Nanobody design against the enamine deaminase RidA from Actinomycetes

Target sequence: MLVAKINERLSDIPGVAPGFGYAHAVTTSNGLAFVSGQIAVDADGNLVGANDLAAQTRQALTNLQNVLHALGADWTDLVKLTWFVTDTSGLQDLRDVRDEFLRPALGDQPNPASSLVQVAGLFRPEFLVEVEAVVAVGESGR

Starting nanobody, numbered sequentially like the target: QVQLQESGGGLVQAGGSLRLSCAASGNIRSFRWVGWYRQAPGKEREFVAAIYSKGGTNYADSVKGRFTISRDNAKNTVYLQMNSLKPEDTAVYYCASDLFDYWGQGTQVTVSS

The predicted pose of the binder on its target:
Amino acid sequence: MLVAKINERLSDIPGVAPGFGYAHAVTTSNGLAFVSGQIAVDADGNLVGANDLAAQTRQALTNLQNVLHALGADWTDLVKLTWFVTDTSGLQDLRDVRDEFLRPALGDQPNPASSLVQVAGLFRPEFLVEVEAVVAVGESGR
Amino acid sequence: QVQLQESGGGLVQAGGSLRLSCAASGNIRSFRWVGWYRQAPGKEREFVAAIYSKGGTNYADSVKGRFTISRDNAKNTVYLQMNSLKPEDTAVYYCASDLFDYWGQGTQVTVSS
Repeated sequence: MLVAKINERLSDIPGVAPGFGYAHAVTTSNGLAFVSGQIAVDADGNLVGANDLAAQTRQALTNLQNVLHALGADWTDLVKLTWFVTDTSGLQDLRDVRDEFLRPALGDQPNPASSLVQVAGLFRPEFLVEVEAVVAVGESGR
Repeated sequence: QVQLQESGGGLVQAGGSLRLSCAASGNIRSFRWVGWYRQAPGKEREFVAAIYSKGGTNYADSVKGRFTISRDNAKNTVYLQMNSLKPEDTAVYYCASDLFDYWGQGTQVTVSS
């Protein structure tokens, strides 16, 4: 029986604020990476888009894109997205921004697996959205 | 081991241009990303720009539109073209890659008003 091993824990991502006590991504020996939930902070850790779901979604996906690129991956390597939102009343704004990132990269390919849940709150009250990912990463030398 | 070496810094008047080079001792395509960070005296090191193996680039907001990162695979070198320089761009510039265990001595950029 093979046991999956941790390959890397990536804490320092170009253009992304450091995490508080967590890695932004962890890669495994079986070709998957787990990307921590991204929130609407810029590289300095400052909130982007107060009270603005579309702006926060754009920043969170920009951070996710930076993590994907640092892994040597891109949007076509997404296996699954999981979304946490504090309010479901404005979700079309989130979906529109998501498509701004995903459609150019995927073309006619189907979207990744996706879950979206409403939560009572995120890390701080001003955050409206958080998105985490599972990513297919190539085996070294494959 | 692949090593990165910065060069091309100097003194320049505000509004001027410089091109920094980051030369790799090995195959620069083996990195998932190569990028530039900078550190001014008394400040923390900050991200400037990165170029990725899958393609694409990323820039800090403070330099977007003025700086361009590029890669020459044949020369194993990443370049940072810095245009429209401002005194706020004064710093030691460091080349880095996804192998963060090593930072070189950097190259000093000084922009006078």

All structures and outcomes here are model predictions, and experiments might show something different.

Problem 1. In the nanobody's CDR2, Tyr52 rests against His69 on a target helix. What does the edit Tyr52Trp do?

Solution. It is predicted to be severely damaging, and no reliable binding pose emerges. Tryptophan is still aromatic, but its double ring may be too broad for this site.

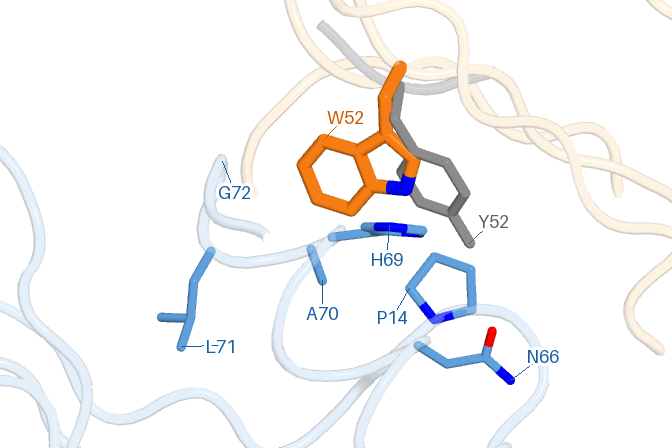
Tyr52Trp overlaid on the earlier pose near target Pro14, His69 and Ala70, with the old side chain gray, the new one orange and target residues blue. In every panel, a dashed line is a polar contact in that particular model; the discussion ignores those that don't recur across predictions.

Problem 2. CDR2 residue Lys54 lies against the target's Gly72 and Ala73 and forms salt bridges with its Asp74 and Asp77. How does Lys54Leu fare?

Solution. It underperforms badly in silico, with no dependable pose. Leucine can neither pair with the acids nor donate a side-chain hydrogen bond, which probably makes it a poor match for this polar patch.

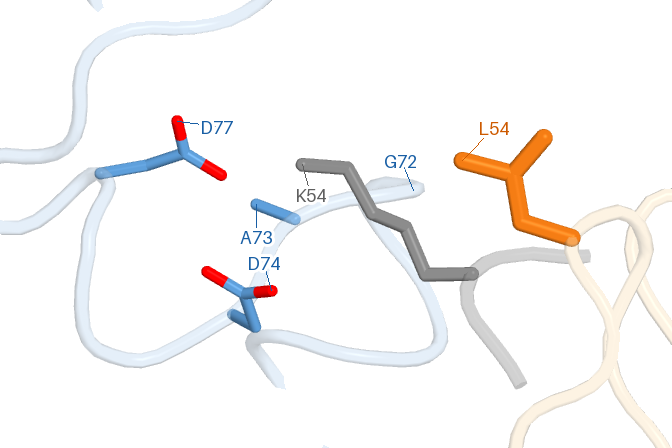
Lys54Leu with target Gly72, Ala73, Asp74 and Asp77.

Problem 3. Ala50, also in CDR2, touches Pro14 in a target loop. What follows from Ala50Leu?

Solution. The modelled interface deteriorates sharply, leaving the placement uncertain. A methyl group already reaches the proline, so three more carbons probably crowd it.

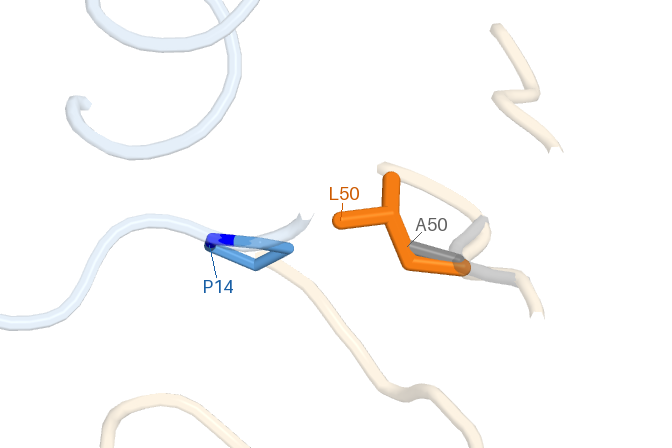
Ala50Leu overlaid on the earlier pose beside target Pro14.

Problem 4. Gly56 in CDR2 has no lasting contact with the target. What is the effect of Gly56Phe?

Solution. The edit is predicted to be advantageous and is carried forward. The new ring lies against the target's His69 and Asp74, and the nanobody's Lys54 also gains packing with Asp74. Phenylalanine likely covers surface that glycine leaves unused.

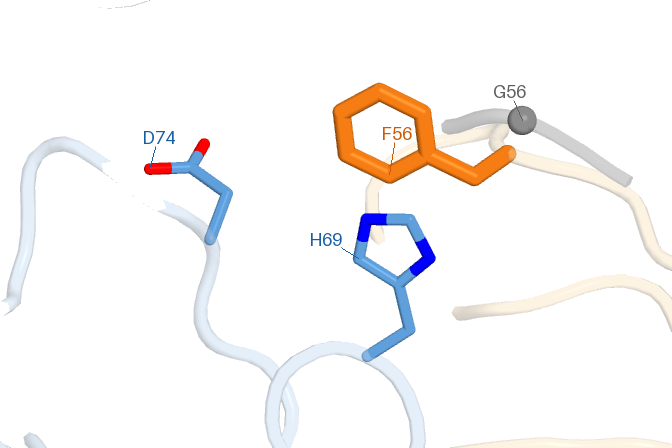
Gly56Phe with target His69 and Asp74.

Problem 5. Trp33 in CDR1 contacts both Pro14 and Ala70 of the target. How does Trp33Ile compare with the best design so far?

Solution. It underperforms by a wide margin in silico and yields no trustworthy pose. Isoleucine branches close to the backbone and cannot hydrogen-bond through its side chain, and either feature might suit this spot poorly.

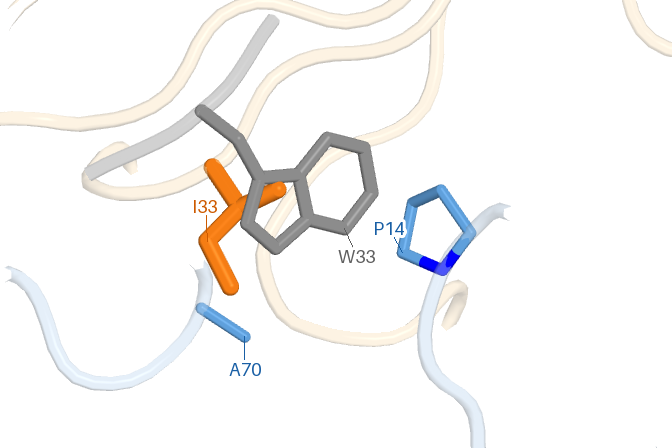
Trp33Ile with target Pro14 and Ala70.

Problem 6. The nanobody's Tyr52 now touches target Ala70 as well as His69. What happens with Tyr52Asn?

Solution. The modelled interface deteriorates severely, and the pose becomes unreliable. Asparagine is polar, like tyrosine's tip, but probably too short to replace the ring's contact with the helix.

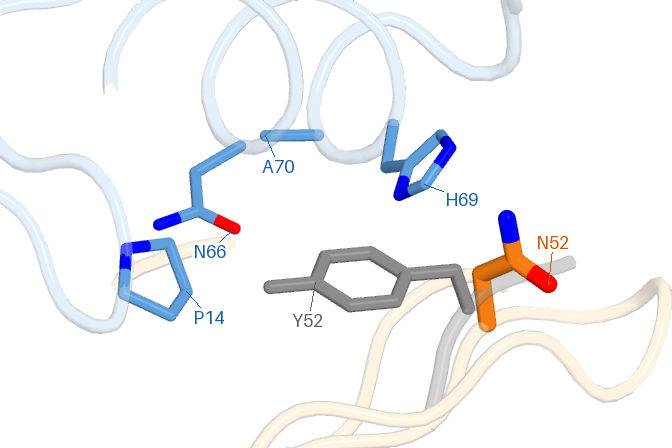
Tyr52Asn overlaid on the earlier pose near target Pro14, Asn66, His69 and Ala70.

Problem 7. Ser53 in CDR2 only grazes the target's Gly72. What does Ser53Thr do?

Solution. It is predicted to be tolerated, with essentially no change, and is not kept. Thr53 makes no persistent target contact, and the nanobody's Lys54 loses its packing with Gly72. The position seems peripheral enough to accept an extra methyl group.

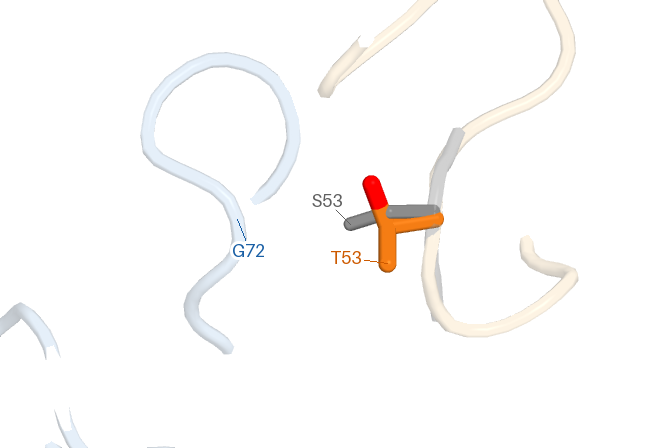
Ser53Thr with target Gly72.

Problem 8. The nanobody's Phe56 sits against target His69 and Asp74. How does Phe56Leu fare?

Solution. The edit is predicted to be highly damaging, with no credible pose. A flat ring may fit against the histidine where a branched chain does not. Since even glycine allows a pose, lost contact alone cannot explain the result.

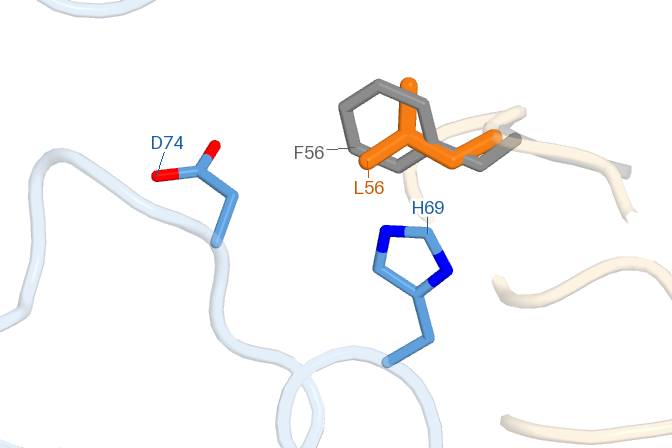
Phe56Leu with target His69 and Asp74.

Problem 9. With the nanobody's Tyr52 still against target His69 and Ala70, what comes of Tyr52Val?

Solution. The variant greatly underperforms in silico and cannot be placed with confidence. Valine is hydrophobic, but it lacks the reach and flat face that tyrosine appears to supply.

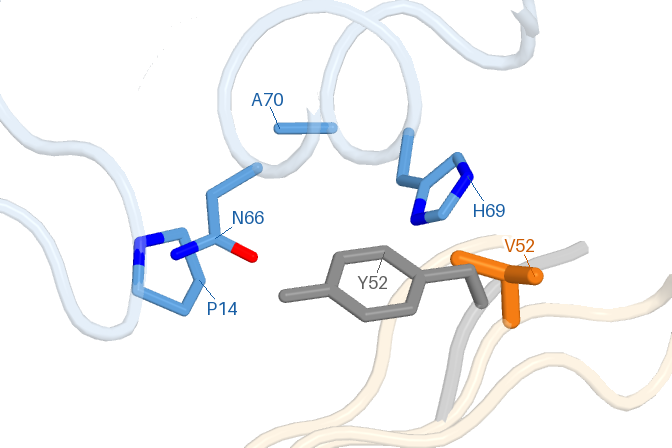
Tyr52Val overlaid on the earlier pose near target Pro14, Asn66, His69 and Ala70.

Problem 10. Tyr52Lys puts a long, charged chain in place of the ring that meets target His69 and Ala70. What is the result?

Solution. The modelled interface deteriorates drastically, without a reliable pose. Lysine has length, but it is flexible and may bring its charge into a largely uncharged site.

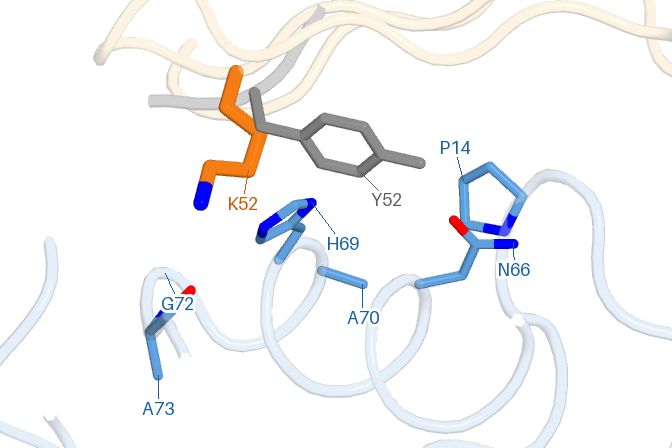
Tyr52Lys overlaid on the earlier pose near target Pro14, Asn66, His69, Ala70 and Gly72.

Problem 11. The nanobody's Trp33 contacts target Pro14 and Ala70, while its Ser53 brushes Gly72. What does the pair Trp33Asn/Ser53Thr do?

Solution. The variant outperforms the best design so far in silico, and both edits are kept. Asn33 retains both contacts and adds a hydrogen bond to the Ala70 backbone, while Thr53 lightly touches target His69, Ala70 and Gly72.

The pose also shifts. In the nanobody's framework, Tyr37 gains a hydrogen bond to the backbone of target Gly15, Phe47 trades Pro14 for Ala43, and Glu46 approaches the like-charged Asp44. Arg32 in CDR1 stops packing against target Leu71 and Gly72.

A small amide that bonds to the target backbone may let the nanobody seat differently, which would fit isoleucine's poor showing. Ser53Thr alone is neutral, pointing toward Asn33, but Trp33Asn is not tested alone and the gain may need both.

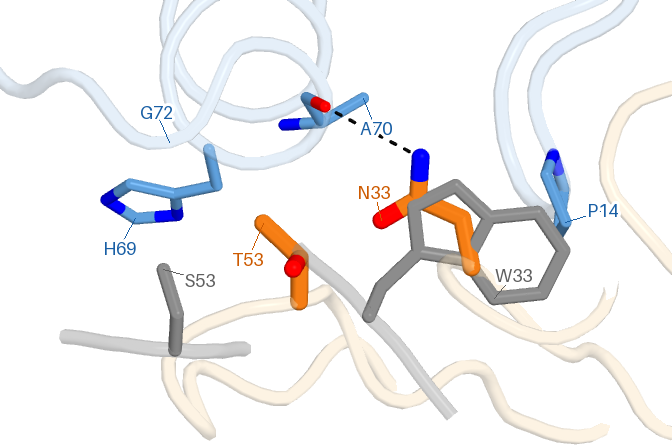
Trp33Asn/Ser53Thr with target Pro14, His69, Ala70 and Gly72.

Problem 12. In the shifted pose, the nanobody's Tyr52 hydrogen-bonds to the backbone of target Pro14 and lies against Asn66, His69 and Ala70. How does Tyr52Arg fare?

Solution. It is predicted to be very damaging, and no convincing pose remains. Arginine has a flat, hydrogen-bonding tip, but its charge and flexibility probably keep it from bridging loop and helix as tyrosine does.

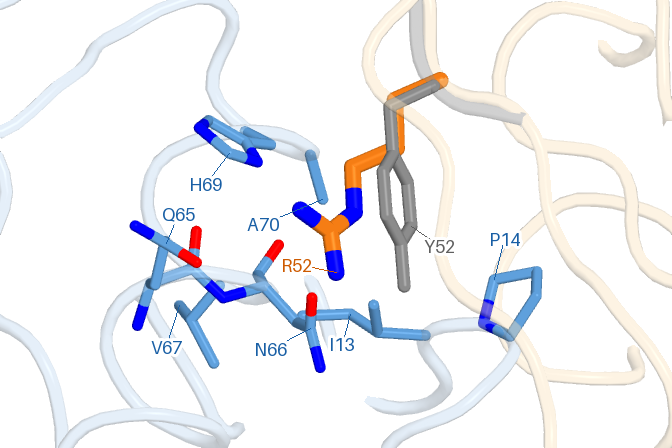
Tyr52Arg overlaid on the earlier pose near target Pro14, Asn66, His69 and Ala70.

Problem 13. Tyr52Met places an uncharged, flexible chain at the same junction of target Pro14 and the helix. What follows?

Solution. The design falls far behind, underperforming in silico with no dependable pose. Methionine offers neither ring nor hydroxyl. Together, the replacements suggest that this site needs tyrosine's particular shape, perhaps along with its polar tip.

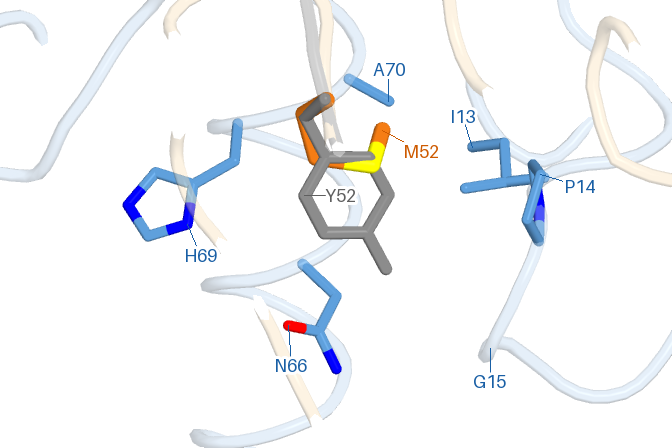
Tyr52Met overlaid on the earlier pose near target Pro14, Gly15, Asn66, His69 and Ala70.

Problem 14. Asn58 in CDR2 hydrogen-bonds to the backbone of target Gly15 and touches Asn66, while Ala96 in CDR3 just reaches Pro14. What does Asn58Asp/Ala96Phe do?

Solution. The modelled interface deteriorates greatly, and the pose is uncertain. Aspartate swaps a hydrogen-bond donor for a negative charge, and phenylalanine may crowd Pro14. Either could be responsible, since neither is tested alone.

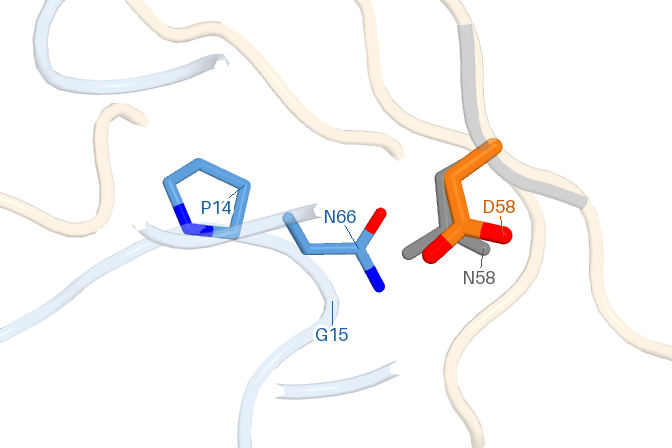
Asn58Asp overlaid on the earlier pose near target Pro14, Gly15 and Asn66.

Problem 15. Phe100 in CDR3 lies along the target loop at Asp12, Ile13 and Pro14. What is the effect of Phe100Tyr?

Solution. The edit is predicted to be tolerated, performing about the same, and Phe100 stays. Tyr100 holds no consistent contact with the target. The contacts do not explain the unchanged outcome, though this ring's packing may simply contribute little.

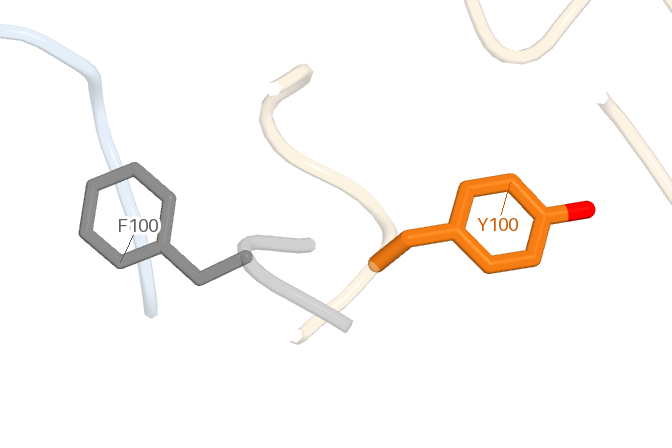
Phe100Tyr with the earlier nanobody overlaid on the new pose, and no target residue near enough to be drawn.

Problem 16. Leu99 in CDR3 makes only glancing contact with target Asp12. How does Leu99Pro fare?

Solution. The modelled interface improves, and the edit is kept. Pro99 touches Asp12 just as lightly, but the nanobody's Asp98 now packs against that residue despite their like charges. The contacts hardly account for the gain, so proline may act by restraining CDR3 in a useful shape.

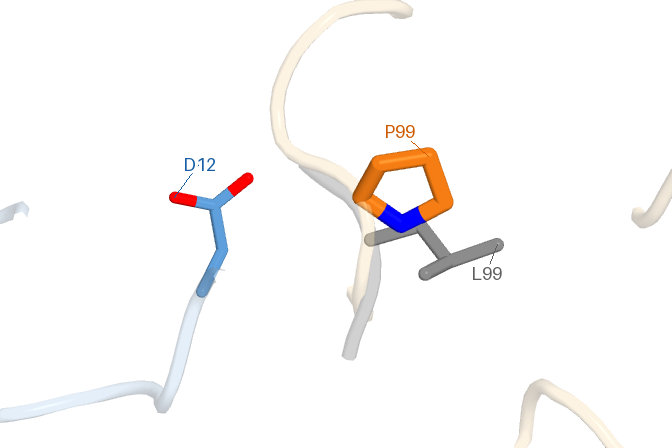
Leu99Pro with target Asp12.

The best design overall carries Trp33Asn/Ser53Thr/Gly56Phe/Leu99Pro. It far outperforms the starting nanobody in silico, and its interface is predicted with confidence.

Its sequence is: QVQLQESGGGLVQAGGSLRLSCAASGNIRSFRNVGWYRQAPGKEREFVAAIYTKGFTNYADSVKGRFTISRDNAKNTVYLQMNSLKPEDTAVYYCASDPFDYWGQGTQVTVSS

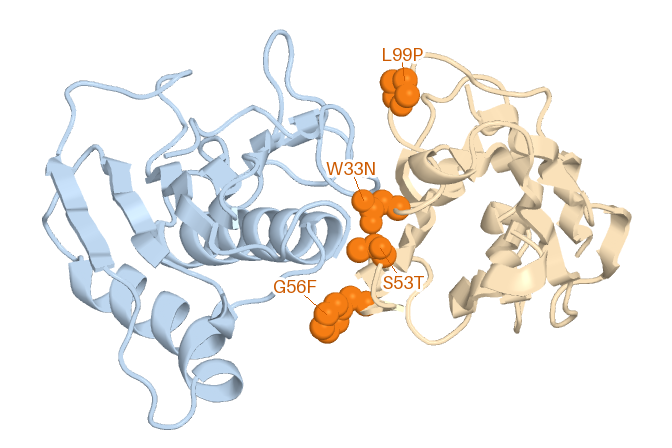
The whole final complex, with the target pale blue, the nanobody pale orange and the side chains that differ from the start as orange spheres.

The predictions favor a binder that spans the target's loop from Ser11 to Gly15 and its helix around Asn66, His69 and Ala70. At the center they favor tyrosine at nanobody position 52, which bonds to the Pro14 backbone and lies against the helix. Around it they favor a small alanine at 50 beside Pro14, a phenylalanine ring at 56 against His69, and asparagine at 33, tested only with Thr53, bonding to the Ala70 backbone.

At 54, lysine is preferred to leucine, although in the final model it bonds to the backbone of target Gly72 and no longer forms its starting salt bridges. In CDR3, proline is preferred at 99, with Asp98 and Phe100 beside it hydrogen-bonding to target Ser11 and Asp12, respectively. The nanobody's Arg32 keeps a salt bridge to target Glu8, and its Tyr37 and Phe47 meet Gly15, but these positions are untested.

Nanobody positions 53 and 100 tolerate the conservative edits tried. The predictions argue against replacing Tyr52, against leucine at 50, 54 or 56, against isoleucine at 33, and against combining Asp58 with Phe96.